# Tuning a minibinder against a fructose IIA component

The target was the PTS system fructose IIA component from Clostridium celatum.

Target sequence: MVGFIITGHGNFASGLYSACKMLIGERENIEVVDYIDSEKVYDLDKKISSAISNLYGKCEKIIIFCDMINGSPFKRCMVRCIREPNKFYVLTGVNVPILIESISIAENGGNCDSIIEYIKNLFPNTLVEGISKLRDEMKEYEII

Starting binder: GLSLADKLTLELIKIADEEGLGDTEEYQENKVAYLKTLAPYMEVADNAEATEAEVKAEYKKHKKDLDDEVEVVALPVLDYFYGAGN

Co-folded model of the target and the binder:
């Protein structure tokens, strides 16, 4: 089973997961770690370690989604990944569709490599400028 | 041979040394401690008489110390590549 941790500054992780829950419901293999502005890196580390502890025994692999590269959530997770590179995968660039598709692939028996490959290909398509997208769709109706 | 974790850690140490990122006492102490801790496993792992199980058992005895040392030696390179932001 693949486990997931979402972590980031402020309510990034809890906010992202709240949208995920609205769309697909709760999961027991998903942990959320917020890095609150009143906390120190030590407090963040304790929360990351607790989230890992909840998943470690029941999840063969753990994917950690971080809000950004230049920040403590990413670095503290990378330390764990360096210690255990066959257990942890640490990524950024997560949004609602990326998170949902990662969970869906894992639930359908996909491994971490297939999840990461798929979402790398999906990611550019999650950024849409609406009028350009509309214009692209309308071209099918202008072909005469 | 060496685990993927140890290969990564040795490459991080090499980069830190080449880029001059390791001039703190804390880094140097942990680098030396890590390399001294790792050296016996390299000798056991290269021993033609040692089994894979014997190599794993020796490594496990010292894993906590290695994990603590990895944190200290990795951070300078992580800050260098990814930024020192909080």

All structures and outcomes described here were computed, and none was measured.

## The binder's tail and third helix

The first variant swapped aspartate 67 to asparagine, alanine 84 to glycine and asparagine 86 to valine. Asp67, in helix 3, lay against target Arg83, hydrogen-bonding to it through its own backbone. In the tail, Ala84 grazed target Asn70 and Lys75, while Asn86 hydrogen-bonded to target His9, Tyr35 and Ser72. Predicted binding was weaker. Val86 kept only the backbone bond to His9, Asn67 just brushed Arg83, and binder Gly85 released target Asn70. Valine's side chain cannot hydrogen-bond, which may have contributed.

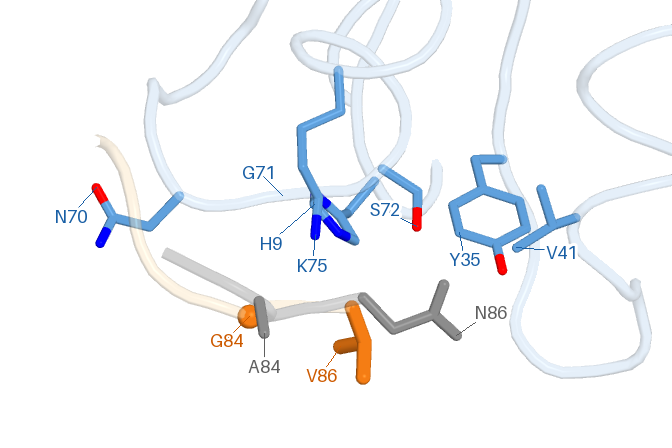
Asparagine 86 to valine and alanine 84 to glycine near target His9, Ser72 and Lys75, with old side chains gray, new ones orange and target residues blue. Each close-up shows one of several predicted models, with close polar atoms joined by dashes; the text goes by what most predictions agree on, which may be fewer bonds.

The next variant paired aspartate 67 to asparagine with glutamate 71 to glycine. Glu71 formed salt bridges with target Arg76 and Arg83 and rested on Val79. This binder was predicted to rank below the best design so far, still the starting one. The bridges vanished, and the tail lost contacts with target Asn70 and Tyr35. Removing acids beside the arginines probably hurt, and glycine also tends to destabilize helices.

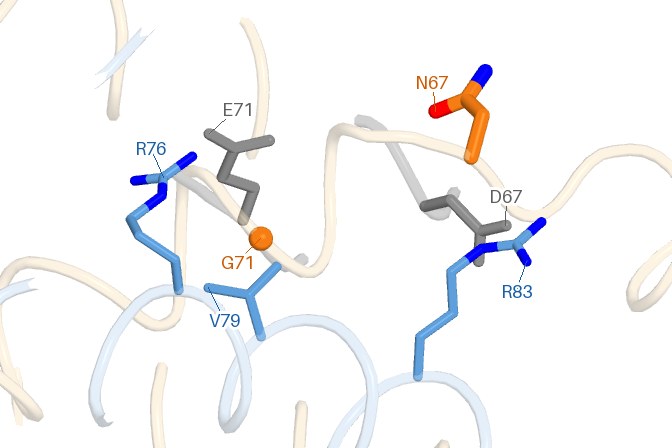
Glutamate 71 to glycine and aspartate 67 to asparagine, with target Arg76, Val79 and Arg83.

## The hydrophobic contacts and the tail

Leucine 4 to aspartate, tyrosine 82 to glutamate and alanine 84 to threonine came together. Leu4, in helix 1, touched target Pro85, and Tyr82, in helix 3, lay against target Ile69 and Phe74. Modelled binding deteriorated sharply. The variant could not be placed reliably on the target, plausibly because charges had replaced hydrophobic contacts.

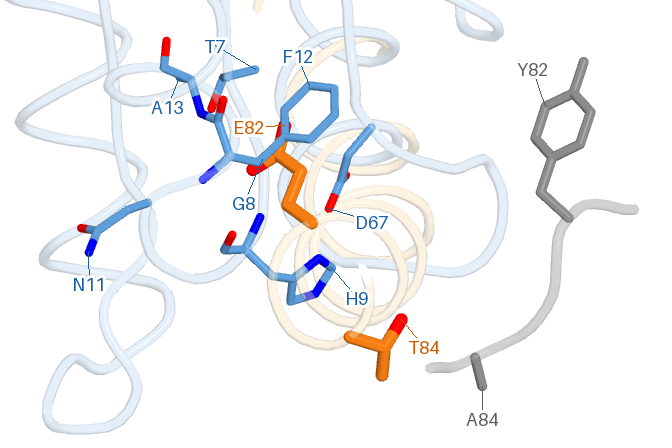
Tyrosine 82 to glutamate and alanine 84 to threonine, overlaid on the earlier pose, with target His9, Asn11 and Phe12.

Another variant swapped leucine 75 to phenylalanine, tyrosine 82 to arginine and asparagine 86 to glutamate. Leu75 had only skimmed target Arg76 and Val79. Predicted binding was far weaker. No dependable arrangement emerged, though a positive charge may have suited the Ile69 and Phe74 patch as poorly as a negative one.

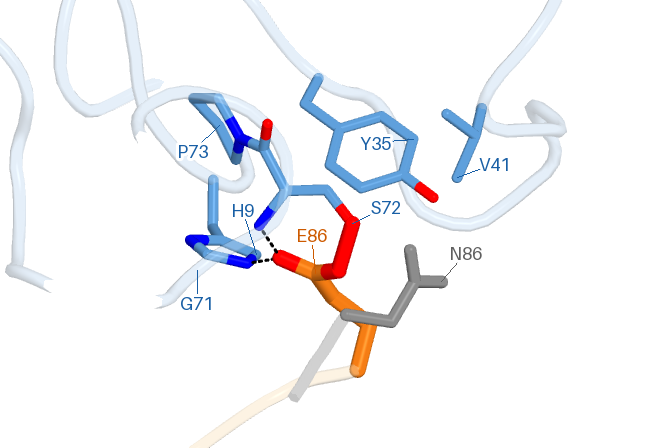
Asparagine 86 to glutamate, with target His9, Tyr35 and Ser72.

Alanine 5 to tryptophan was combined with glutamate 71 to valine and asparagine 86 to methionine. Ala5 sat against target Pro85. The binder was expected to rank far below the starting design. Its position was uncertain; crowding at Pro85 or the loss of salt-bridging and hydrogen-bonding side chains could each have been responsible.

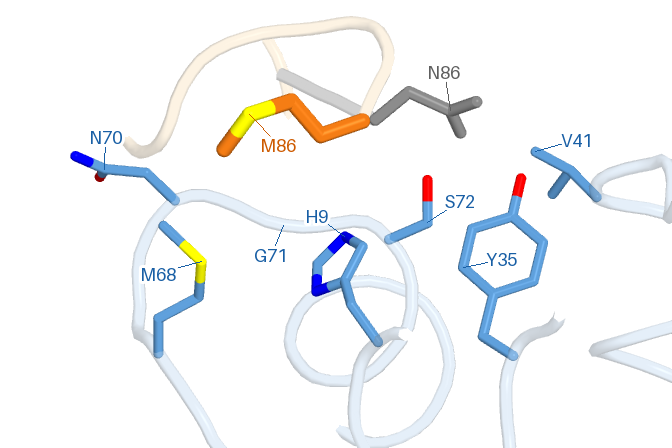
Asparagine 86 to methionine, with target His9, Tyr35, Asn70 and Ser72.

Next came alanine 5 to tyrosine, aspartate 67 to tryptophan and asparagine 86 to serine, at positions facing target Pro85, Arg83 and Ser72 respectively. Computed binding fell steeply. No trustworthy complex was obtained, perhaps because large rings did not fit where small side chains had been.

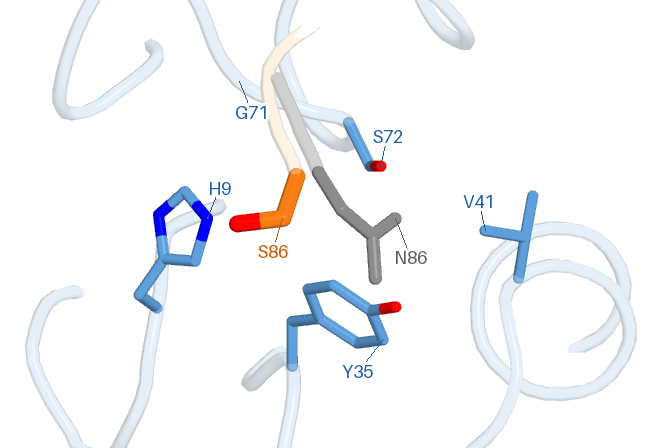
Asparagine 86 to serine, with target His9, Tyr35 and Ser72.

Alanine 53 to glutamate, at a helix 3 site with no lasting target contact, accompanied aspartate 67 to asparagine and asparagine 86 to glutamine. Binding after these swaps was predicted to be weaker. Asn67 still touched target Arg83 but lacked the hydrogen bond. Gln86 kept its backbone bonds to target His9 and Ser72 but made none through its side chain, suggesting that the longer amide fitted less well.

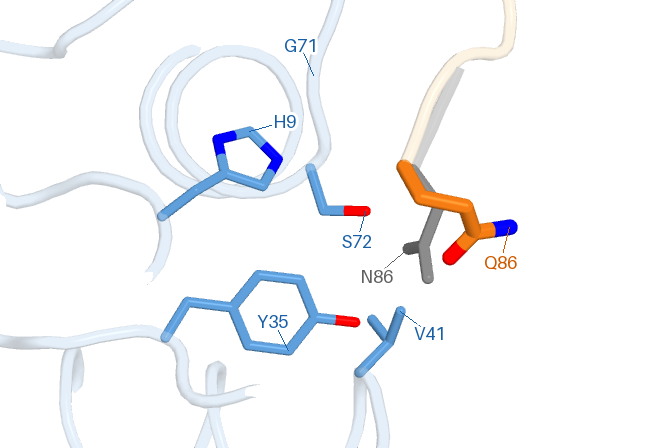
Asparagine 86 to glutamine, with target His9, Tyr35 and Ser72.

## Helix 3 and the turn after it

Leucine 78 to phenylalanine was tried with tyrosine 82 to glutamate. Leu78 nestled against target Met78 and Ile82. The predicted rank was far below that of the starting design. The binder found no convincing placement, which could reflect charge on the hydrophobic patch, extra bulk beside it, or both.

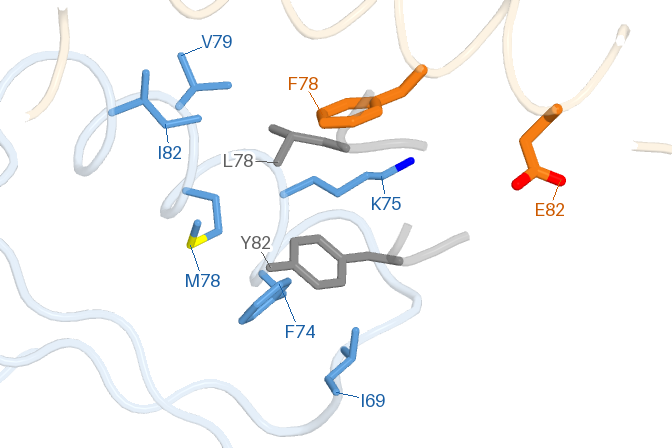
Tyrosine 82 to glutamate and leucine 78 to phenylalanine, overlaid on the earlier pose, with target Ile69, Phe74, Met78 and Ile82.

The following variant swapped aspartate 67 to histidine and glycine 83 to alanine. Gly83, at the start of the tail, lightly touched target Asn70 and Lys75. Modelled binding deteriorated greatly. His67 kept the backbone bond to target Arg83, but binder Gly85 lost its bonds to Asn70 and Lys75. Glycine permits backbone angles that other residues resist, so replacing it may have redirected the tail.

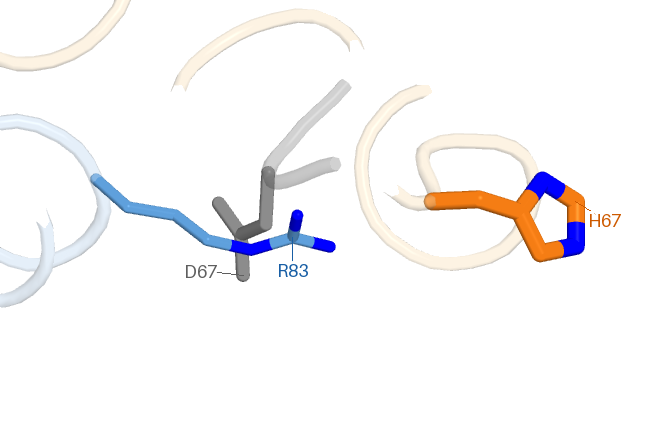
Aspartate 67 to histidine beside target Arg83, with the old binder overlaid on the new pose.

Alanine 5 to glutamate, glutamate 71 to arginine and tyrosine 82 to lysine altered the residues facing target Pro85, Arg76 and Phe74 respectively. Predicted binding was much weaker. The geometry was unresolved, but Arg71 would probably have been repelled by the target's arginines, and the other swaps put charges at nonpolar contacts.

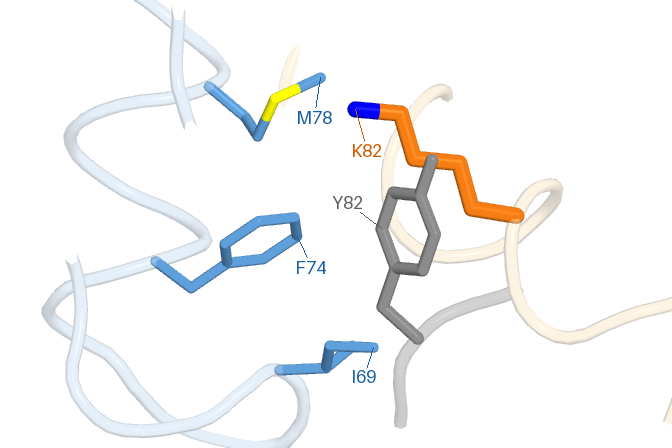
Lysine in place of tyrosine 82, overlaid on the earlier pose, with target Ile69, Phe74 and Met78.

Tyrosine 82 to phenylalanine came with alanine 48 to proline, in a loop, and valine 73 to isoleucine, in helix 3. Of these, only Tyr82 steadily touched the target. The binder was predicted to rank above the starting design, and all three swaps were carried forward. Phe82 still lay against target Ile69 and Phe74, binder Val70 gained contact with target Arg83, and binder Asn86 lost target Tyr35. A ring without the hydroxyl may have suited the nonpolar patch, although the other swaps could have helped by stabilizing the fold.

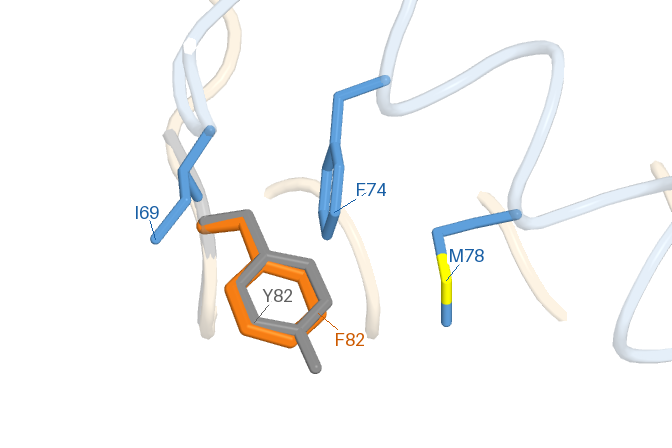
Tyrosine 82 to phenylalanine, with target Ile69, Phe74 and Met78.

On this new background, leucine 66 to glutamate joined aspartate 79 to glutamine and glycine 83 to asparagine. Leu66 had no steady target contact, whereas Asp79 formed a salt bridge with target Lys75, which Gly83 grazed. Computed binding dropped sharply, and the swaps were discarded. No reliable complex emerged. Losing the bridge, constraining the tail or disturbing the binder's core were all possible causes.

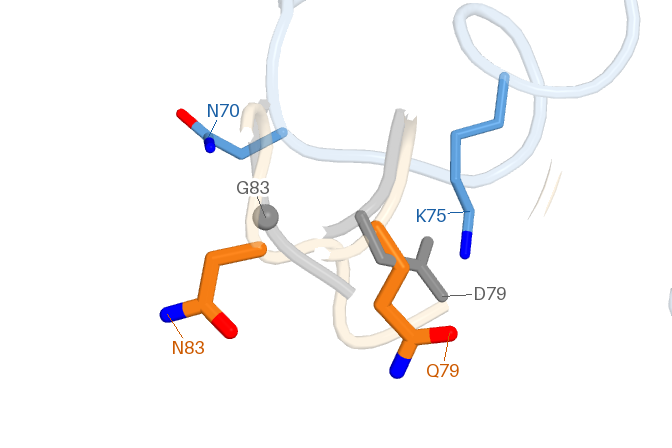
Glycine 83 to asparagine and aspartate 79 to glutamine, with target Asn70 and Lys75.

## Around the interface

Proline 40 to lysine, in helix 2, was paired with lysine 56 to glutamate, in helix 3. Neither old residue consistently touched the target. Predicted binding was stronger, and both swaps were kept. The new residues also stayed clear of the target, so contacts did not explain the gain. Removing a proline may have steadied helix 2.

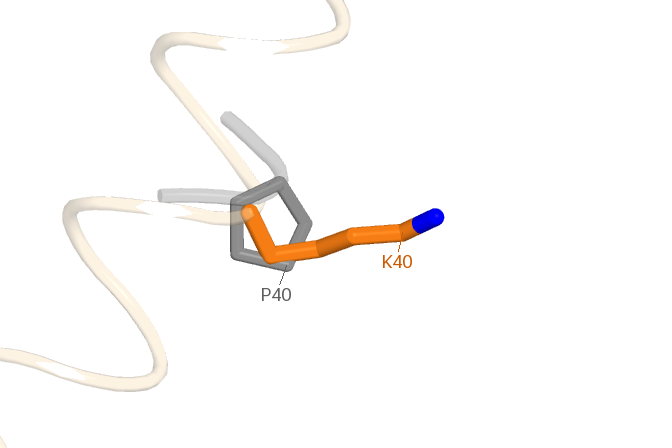
Proline 40 to lysine, with no target residue near enough to draw.

The next swaps were aspartate 6 to proline, threonine 37 to proline and alanine 53 to glutamate, in helices 1, 2 and 3, all without steady target contacts. The binder was expected to rank above the best design so far, and it took that place. The new side chains made no lasting contacts either, but binder Leu8 shifted from target Pro85 to Ile82. Binder Glu71 no longer sat near the like-charged target Asp45, and binder Lys63 lost a hydrogen bond to the backbone of target Arg83. The helices may have settled differently, though no single swap could be credited.

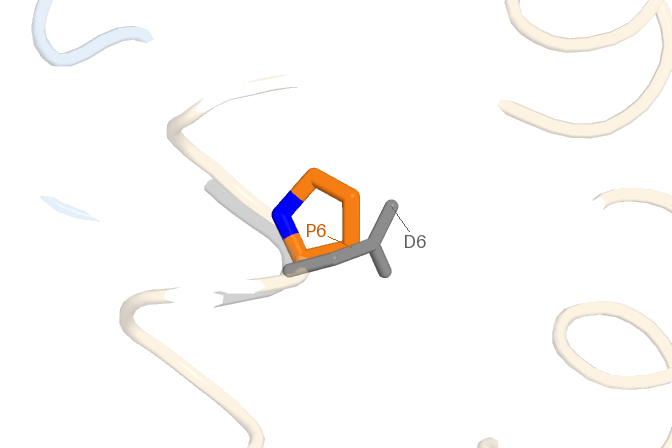
Aspartate 6 to proline, with no target residue near enough to draw.

## The face toward the target's arginines

Glutamate 71 to tryptophan was combined with phenylalanine 82 to glutamine. Glu71 bridged to target Arg76 and touched Val79, while Phe82 covered target Ile69 and Phe74. Relative to the best design so far, modelled binding deteriorated severely. The placement was unreliable, probably because both a charge pair and an aromatic contact had been removed.

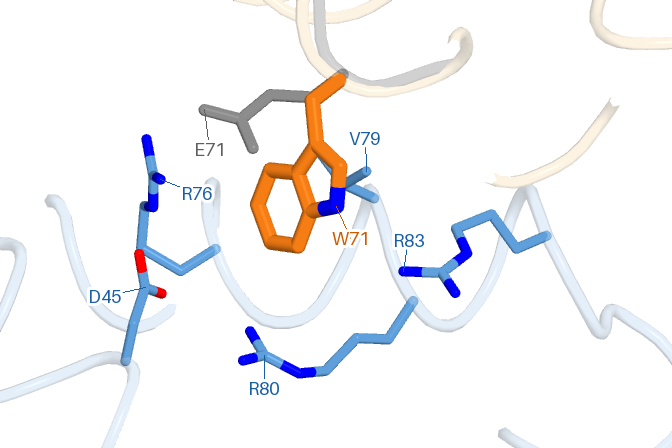
Glutamate 71 to tryptophan, with target Arg76, Val79 and Arg83.

Leucine 4 to tryptophan came with aspartate 67 to glutamate and glycine 83 to tryptophan. Leu4 touched target Pro85, Asp67 lay against target Arg83 near Glu84, and Gly83 skimmed target Asn70 and Lys75. Predicted binding was far weaker, so these swaps were dropped. Trp4 and Glu67 preserved the old contacts, and the Trp83 backbone bonded to Asn70, but binder Gly85 lost its bonds to Asn70 and Lys75. As with alanine at position 83, a displaced tail was a plausible cause.

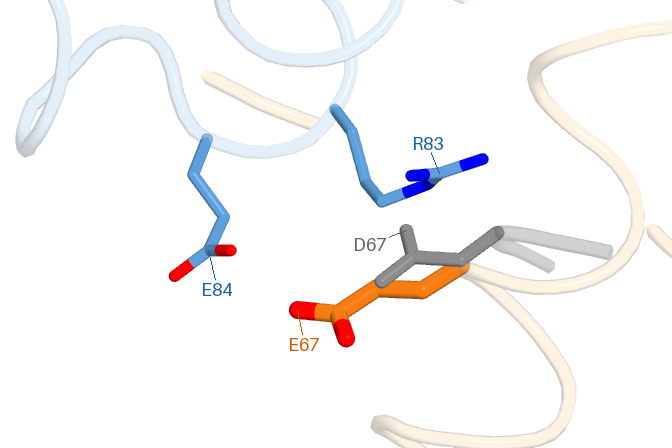
Aspartate 67 to glutamate, with target Arg83 and Glu84.

## The resulting complex

The overall best design carried Pro6, Pro37, Lys40, Pro48, Glu53, Glu56, Ile73 and Phe82. Its predicted binding was far better than the starting design's, with a confidently modelled interface.

Final binder: GLSLAPKLTLELIKIADEEGLGDTEEYQENKVAYLKPLAKYMEVADNPEATEEEVEAEYKKHKKDLDDEVEVIALPVLDYFFGAGN

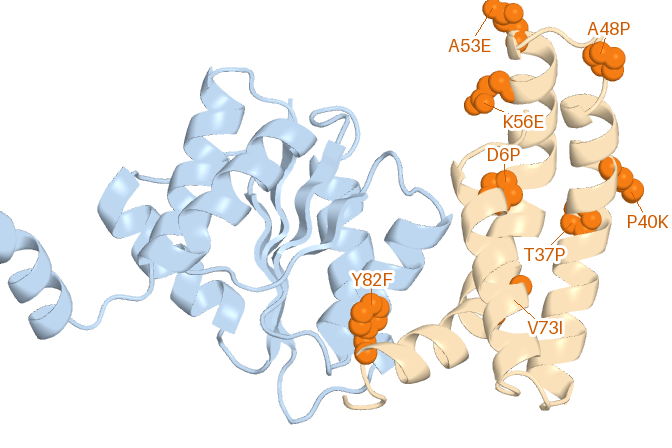
The final complex, with the target pale blue, the binder pale orange and side chains that differ from the start as orange spheres.

## What the target wants

The predictions favored a nonpolar face on helices 1 and 3. Binder Leu4 and Ala5 met target Pro85, and Leu8, Leu12, Val70 and Leu78 gathered around target Ile82. Binder position 82 was best served by an aromatic ring against target Ile69 and Phe74; every variant with a charged or amide side chain there fared far worse.

They also favored acids beside the target's basic residues: Asp67 at Arg83, Glu71 at Arg76 and Asp79 at Lys75. In the tail, they favored Gly83, backbone bonds from Gly85 to target Asn70 and Lys75, and Asn86 bonded to target His9 and Ser72.

The predictions argued against neutralizing those acids, replacing Gly83 or Asn86, and adding charge or bulk opposite target Pro85, while leaving room for gains away from the interface. Because every variant combined swaps, these preferences remained inferences.